# Editing a minibinder against a bacterial 2Fe-2S ferredoxin-type protein

The target is a bacterial 2Fe-2S ferredoxin-type domain-containing protein.

Target sequence: MKTVQRTWIVNGESRTVEIPPARRLIDVLRQDLKLTGVKEGCGEGECGACTILLNGAPVVSCLIPAGQVENGADIMTVEGLEKTERGRLLQQAYADKGAVQCGFCIPGMLMSSYALLSREPQPTEAQIREAHAGNLCRCTGYQKIVEAVQWAVEREGRAEGEGK

Starting minibinder: RRTRHRMRYEDANGEILALEQRSSASSREELLESAVRRVRRVLSQPLPHRFVSFEYPDIDDLFVIVLDDDGEPVEVPAESEDDLAALQ

All structures and binding outcomes described here are computed predictions, and none has been measured.

1. P48V ranks about level with the starting design, which remains the running best. The starting binder cannot be placed reliably on the target, so its loop residue Pro48 has no contacts to compare. Valine only grazes target Gln68, apparently too little to matter.

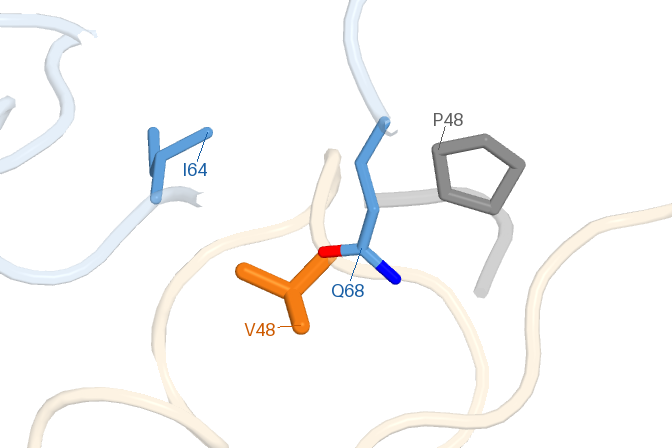
P48V near target Ile64 and Gln68, with the old binder laid onto the new pose, the old side chain gray, the new one orange and target residues blue. The close-ups each come from a single predicted structure, whose polar contacts are dashed; the text counts only contacts that most of the models share.

2. S24H leaves the ranking essentially unchanged and is set aside. Histidine can donate a hydrogen bond to a carboxylate, but from this binder loop it merely brushes target Glu44.

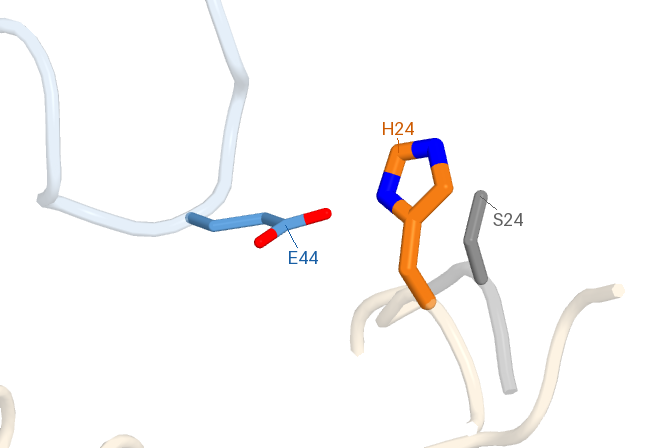
S24H beside target Glu44.

3. R37L+R38D ranks lower than the starting design. The binder's first helix gives up two positive charges and gains a negative one. Neither design has a dependable pose, so contacts cannot explain the drop.

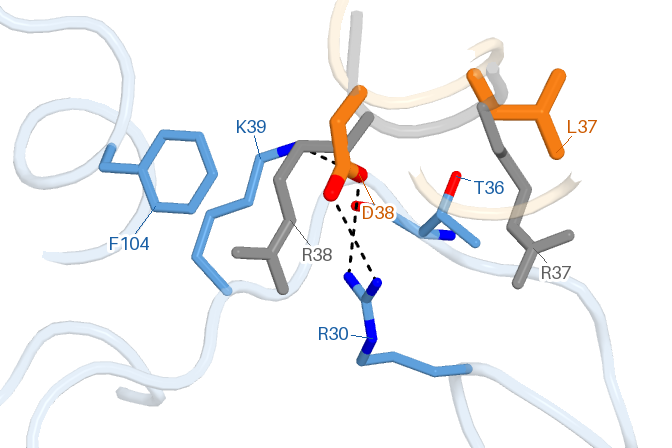
R37L+R38D near target Arg30, Thr36, Lys39 and Phe104, with the old binder laid onto the new pose.

4. With Y9K+R38T, the binder is predicted to bind more weakly. Its first strand loses an aromatic ring, and its first helix takes a short, branched side chain. The placement stays uncertain, and the two effects cannot be separated.

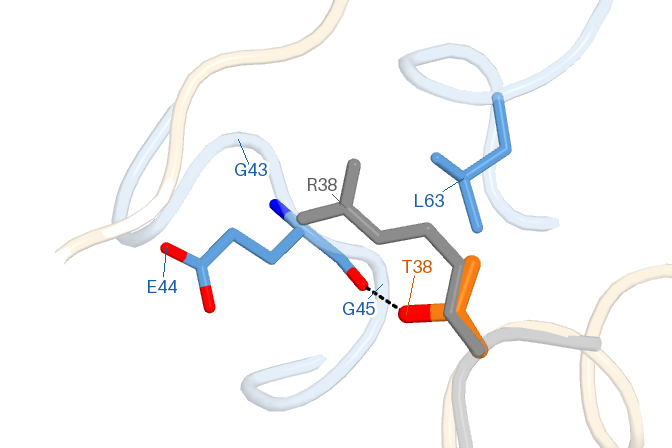
R38T near target Gly43, Glu44, Gly45 and Leu63.

5. L17M+R22I+R38E+V42I also ranks lower. These edits alter the binder's second strand and first helix, again putting an acid at position 38. No reliable binding mode emerges to show which is responsible.

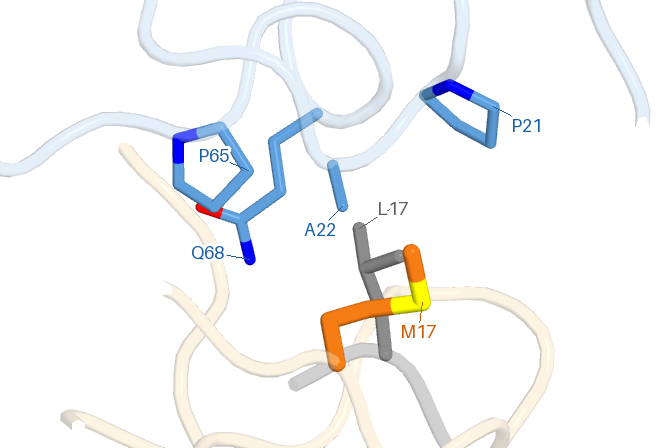
L17M near target Pro21, Ala22, Pro65 and Gln68.

6. R38K ranks higher and becomes the running best. Where the arginine design had no settled pose, binder Lys38 hydrogen-bonds to the backbone of target Glu44 and lies against Glu44 and Glu46. An amine suits this acidic loop, but arginine is positive too, so the gain probably reflects side-chain shape or bonding geometry.

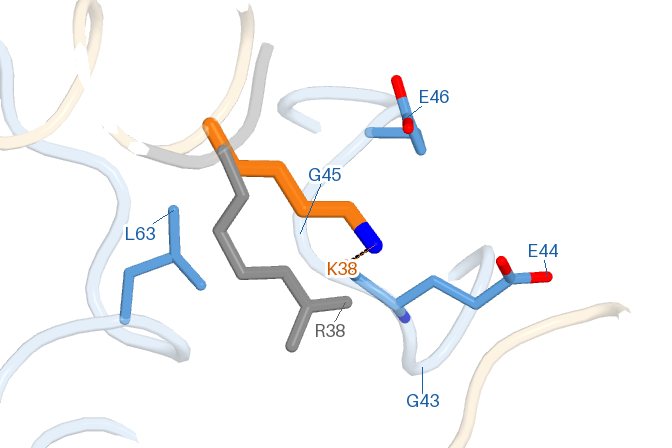
R38K with target Gly43 to Glu46 and Leu63.

7. H5Y is predicted to bind much more tightly and is carried forward. On the binder's first strand, His5 scarcely reached target Glu44, whereas the longer tyrosine hydrogen-bonds to its backbone. Binder Arg2 gains a salt bridge to the same glutamate, and Lys38 shifts its packing from target Glu44 to Gly45. The added reach plausibly gives the binder a second hold on this loop.

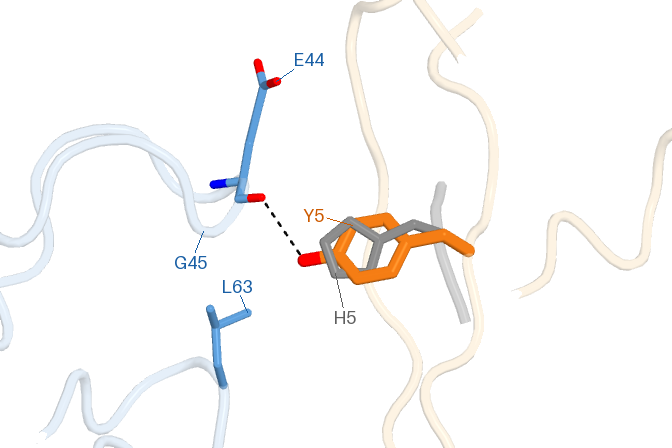
H5Y with target Glu44, Gly45 and Leu63.

8. L47W+D60P makes no appreciable difference to the ranking and is not kept. Binder loop residue Leu47 rests on target Leu54 and Val59. Tryptophan keeps Leu54 and exchanges Val59 for Gln68, bonding to its backbone, in what looks like an even trade. Binder position 60, also in a loop, has no lasting target contact in either form.

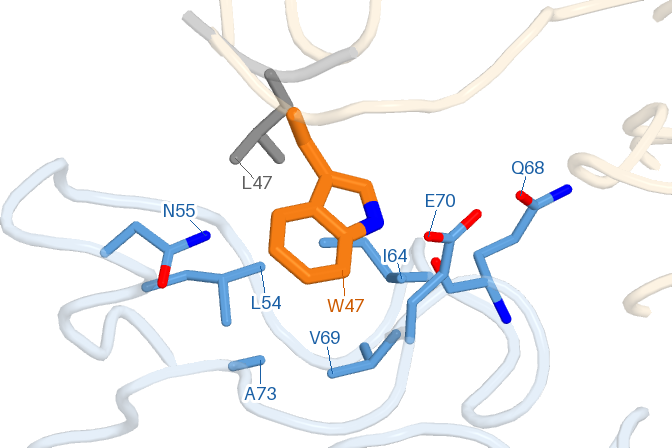
L47W among target Leu54, Ile64, Gln68 and Val69.

9. S23K+H49Q ranks lower than the running best. On the binder's second strand, Lys23 packs against target Glu44, which serine hardly reached, and binder Lys38 gains a salt bridge there. However, binder Arg2 and Tyr5 lose their bonds to that glutamate, and Leu19 leaves target Ile64. In the binder loop, Gln49 only skims target Ile64 and Gln68, where histidine packed against Gln68. Either edit could be at fault, but the new salt bridge does not appear to cover the losses.

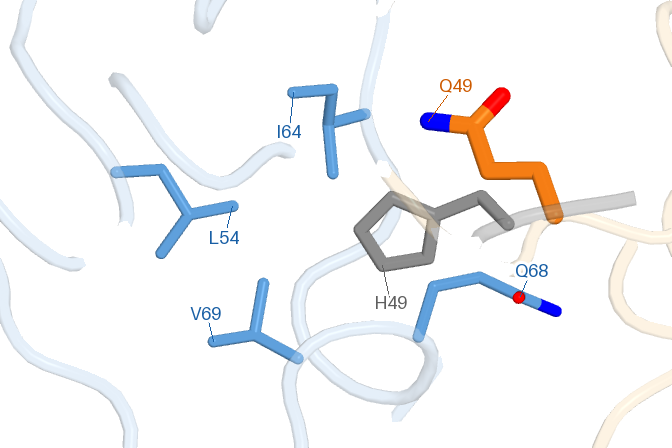
H49Q with target Leu54, Ile64, Gln68 and Val69.

10. K38D is predicted to bind far more weakly. Lysine bonded to the backbone of target Glu44, lay against Gly45 and paired with Glu46, while aspartate touches only Leu63. Binder Arg2, Tyr5 and Ser34 also lose their bonds to the two glutamates. Charge repulsion is the likely cause, consistent with the acidic replacements in steps 3 and 5.

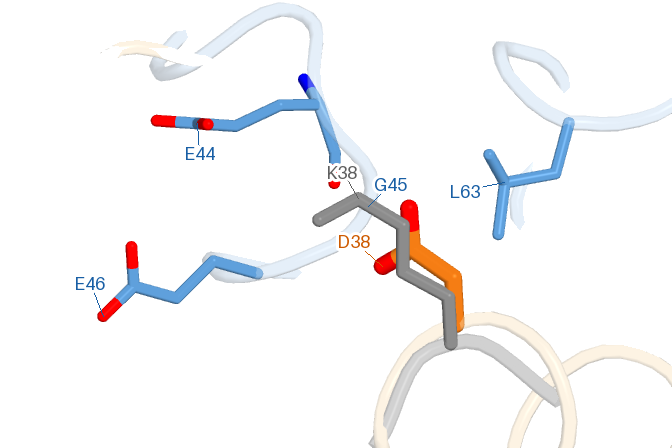
K38D with target Glu44, Gly45, Glu46 and Leu63.

11. R41F lowers the ranking. From the binder's first helix, Arg41 hydrogen-bonds to the backbones of target Gly45, Glu46 and Gly134 while leaning on Val60. Phenylalanine packs against Val60 and Gly134 but has no donor groups, which suggests that this site needs hydrogen bonds as well as bulk.

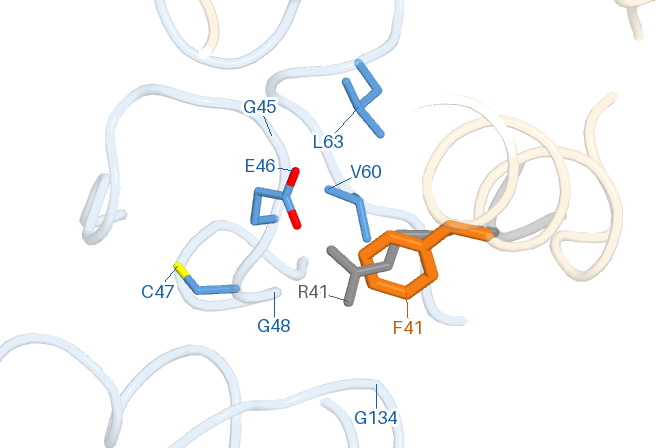
R41F among target Gly45, Glu46, Val60 and Gly134.

12. L19M+Q21G+K38Y+E81D ranks higher, and all four edits enter the running best. On the binder's second strand, Met19 keeps leucine's contacts with target Arg24, Leu63, Ile64 and Pro65, while Gly21 surrenders hydrogen bonds to target Arg24 and Cys62. Binder Tyr38 trades lysine's polar bonds for packing against target Glu44 and Leu63, so a positive charge is evidently optional there. Asp81, in the binder's second helix, makes no stable target contact. Binder Ser23 gains a bond to target Glu44 and Tyr5 moves its bond to the target's Gly43 backbone, while binder Arg2 and Tyr9 lose polar contacts. No single edit can take the credit.

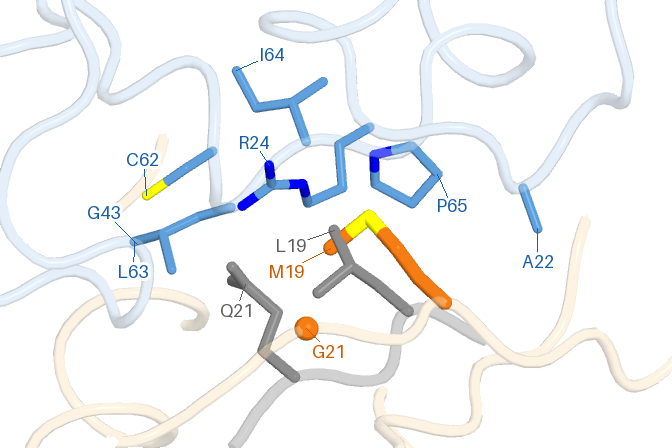
L19M+Q21G with target Arg24, Cys62, Leu63, Ile64 and Pro65.

13. D11E ranks far lower. On the binder's first strand, Asp11 only brushed target Gln68, and glutamate makes equally faint contact with target Arg6, Pro21 and Gly67. Farther away, binder Tyr5, Ser23 and Ser34 lose contacts with target Glu44, although binder Arg37, Tyr38 and Arg41 gain some of their own. The longer side chain may shift the whole pose, but its local contacts do not explain so large a fall.

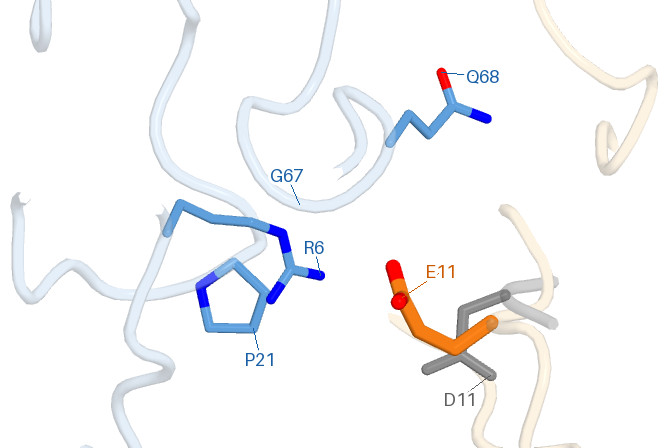
D11E with target Arg6, Pro21, Gly67 and Gln68.

14. For Y9E+L17M+S24R+L47F, predicted binding is much weaker. In the running best, binder Tyr9 covers target Pro65 and Gln68, Leu17 meets target Pro21, Ser24 hydrogen-bonds to target Glu44, and Leu47 rests on target Leu54 and Ile64. The variant has no trustworthy pose. Replacing a ring that lies against proline with a charge is one plausible cause, though this step does not isolate it.

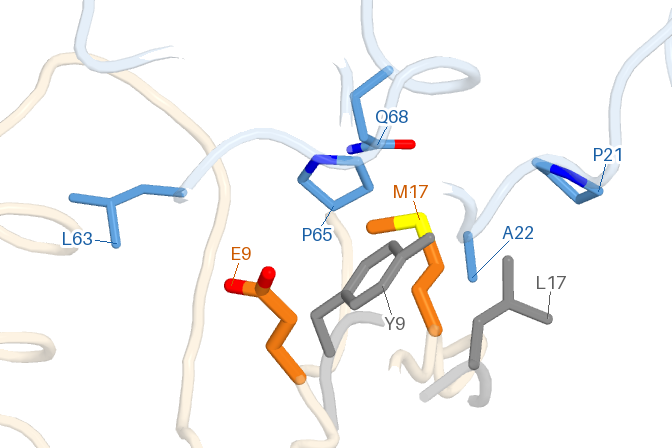
Y9E+L17M near target Pro21, Leu63, Pro65 and Gln68, with the variant laid onto the earlier design's pose.

15. R2A ranks about the same and is not adopted. Binder loop residue Arg2 has had no persistent target contact since step 12, so alanine seems to remove little. Binder Arg41 loses its packing against target Gly134 without evident cost.

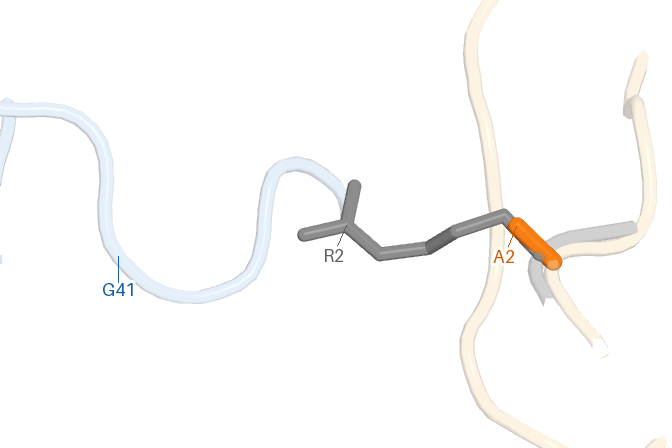
R2A near target Gly41.

16. A12Q+L47S is predicted to bind more tightly and becomes the running best. Both edits lie in binder loops. Gln12 reaches target Gln68 with a hydrogen bond that alanine's side chain cannot make, while Ser47 gives up leucine's packing against target Leu54 and Ile64. Binder Pro48 now meets target Ile64, Met7 meets target Pro65, and Gln45 moves from target Leu63 to Val59. The gain could come from the new bond, the repacking or both.

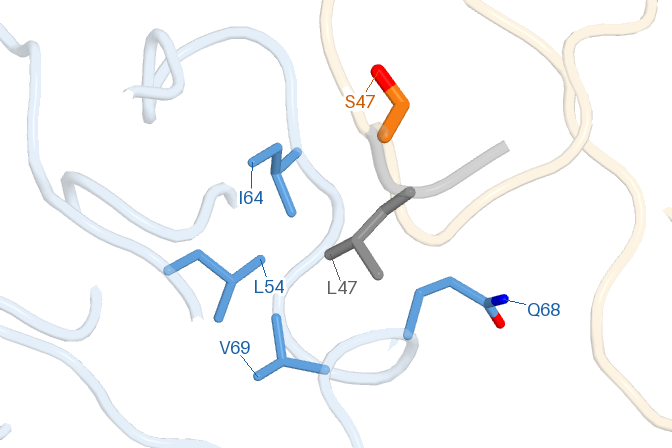
L47S with target Leu54, Ile64, Gln68 and Val69.

17. Y5L+E10Q+E20Y+R41L ranks much lower. Binder Leu5 cannot make tyrosine's bond to the target's Gly43 backbone. Binder Leu41 merely rests on target Gly45, losing arginine's backbone bonds to Gly45 and Gly134 and its packing against Val60 and Leu63. The binder's strand positions 10 and 20 have little target contact before or after. Steps 7 and 11 point to positions 5 and 41 as the likelier causes.

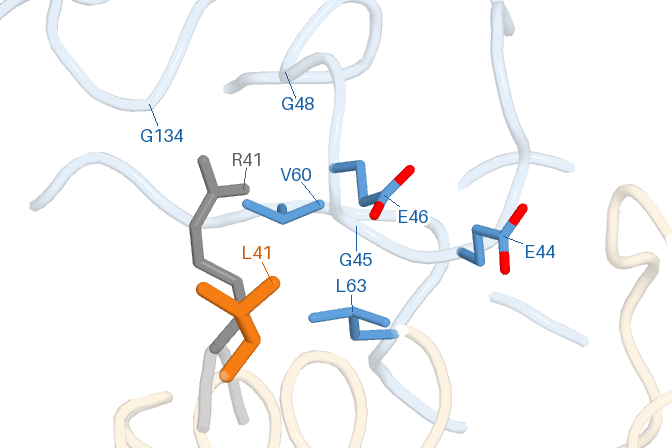
R41L among target Gly45, Val60, Leu63 and Gly134.

18. With P46L, the design is predicted to bind far more weakly. Binder Pro46 sat against the target's strand residues Ala57 and Val59, whereas leucine meets Gln68. Binder Tyr5, Gln12 and Met19 all lose contacts, although Tyr9 gains a bond to the backbone of target Pro21. Proline's rigid ring probably holds this binder loop in a shape that supports the wider interface.

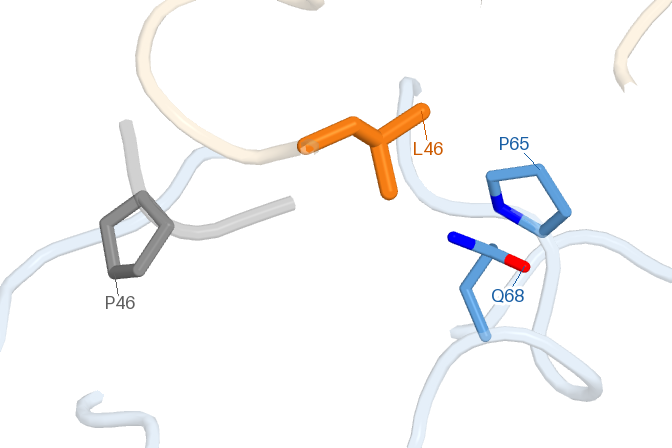
P46L near target Pro65 and Gln68, with the old binder laid onto the new pose.

The best design overall comes from step 16 and carries H5Y+A12Q+L19M+Q21G+R38Y+L47S+E81D. It ranks far higher than the starting design, and its interface is predicted with confidence.

Final minibinder: RRTRYRMRYEDQNGEILAMEGRSSASSREELLESAVRYVRRVLSQPSPHRFVSFEYPDIDDLFVIVLDDDGEPVEVPAESDDDLAALQ

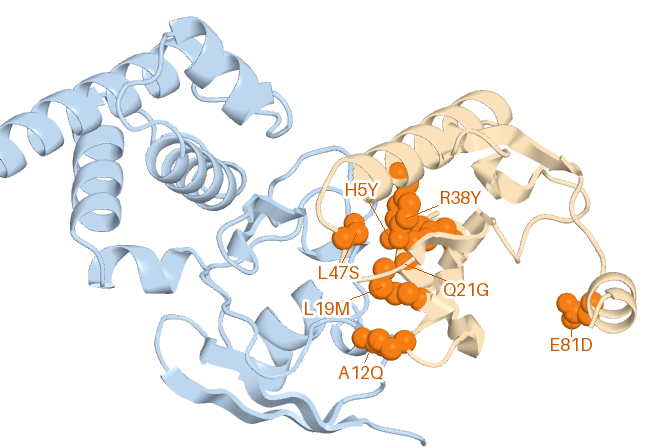
The whole final complex, with the target pale blue, the binder pale orange and side chains that differ from the start as orange spheres.

The predictions favor a binder that offers hydrogen-bond donors to the target's acidic loop from Gly43 to Glu46. Single edits support tyrosine at binder position 5 and arginine at 41, both long enough to reach the target backbone. Binder Ser23, Ser24 and Ser34 bond to target Glu44, and Arg37 pairs with target Glu46, though their individual worth is less certain. Binder position 38 accepts lysine or, alongside other edits, tyrosine.

Beside this polar site, the predictions favor covering the target's nonpolar Val59, Val60, Leu63, Ile64 and Pro65. Binder Met7, Tyr9, Met19, Val42 and the loop from Gln45 to His49 supply that packing, with proline preferred to leucine at 46, while Gln12 adds a hydrogen bond to target Gln68. Binder position 47 needs no bulky side chain. The changes to avoid in the binder, on these predictions, are an acid at 38, a purely hydrophobic residue at 41 and probably at 5, lengthening Asp11 to glutamate and, more tentatively, a charge in place of Tyr9.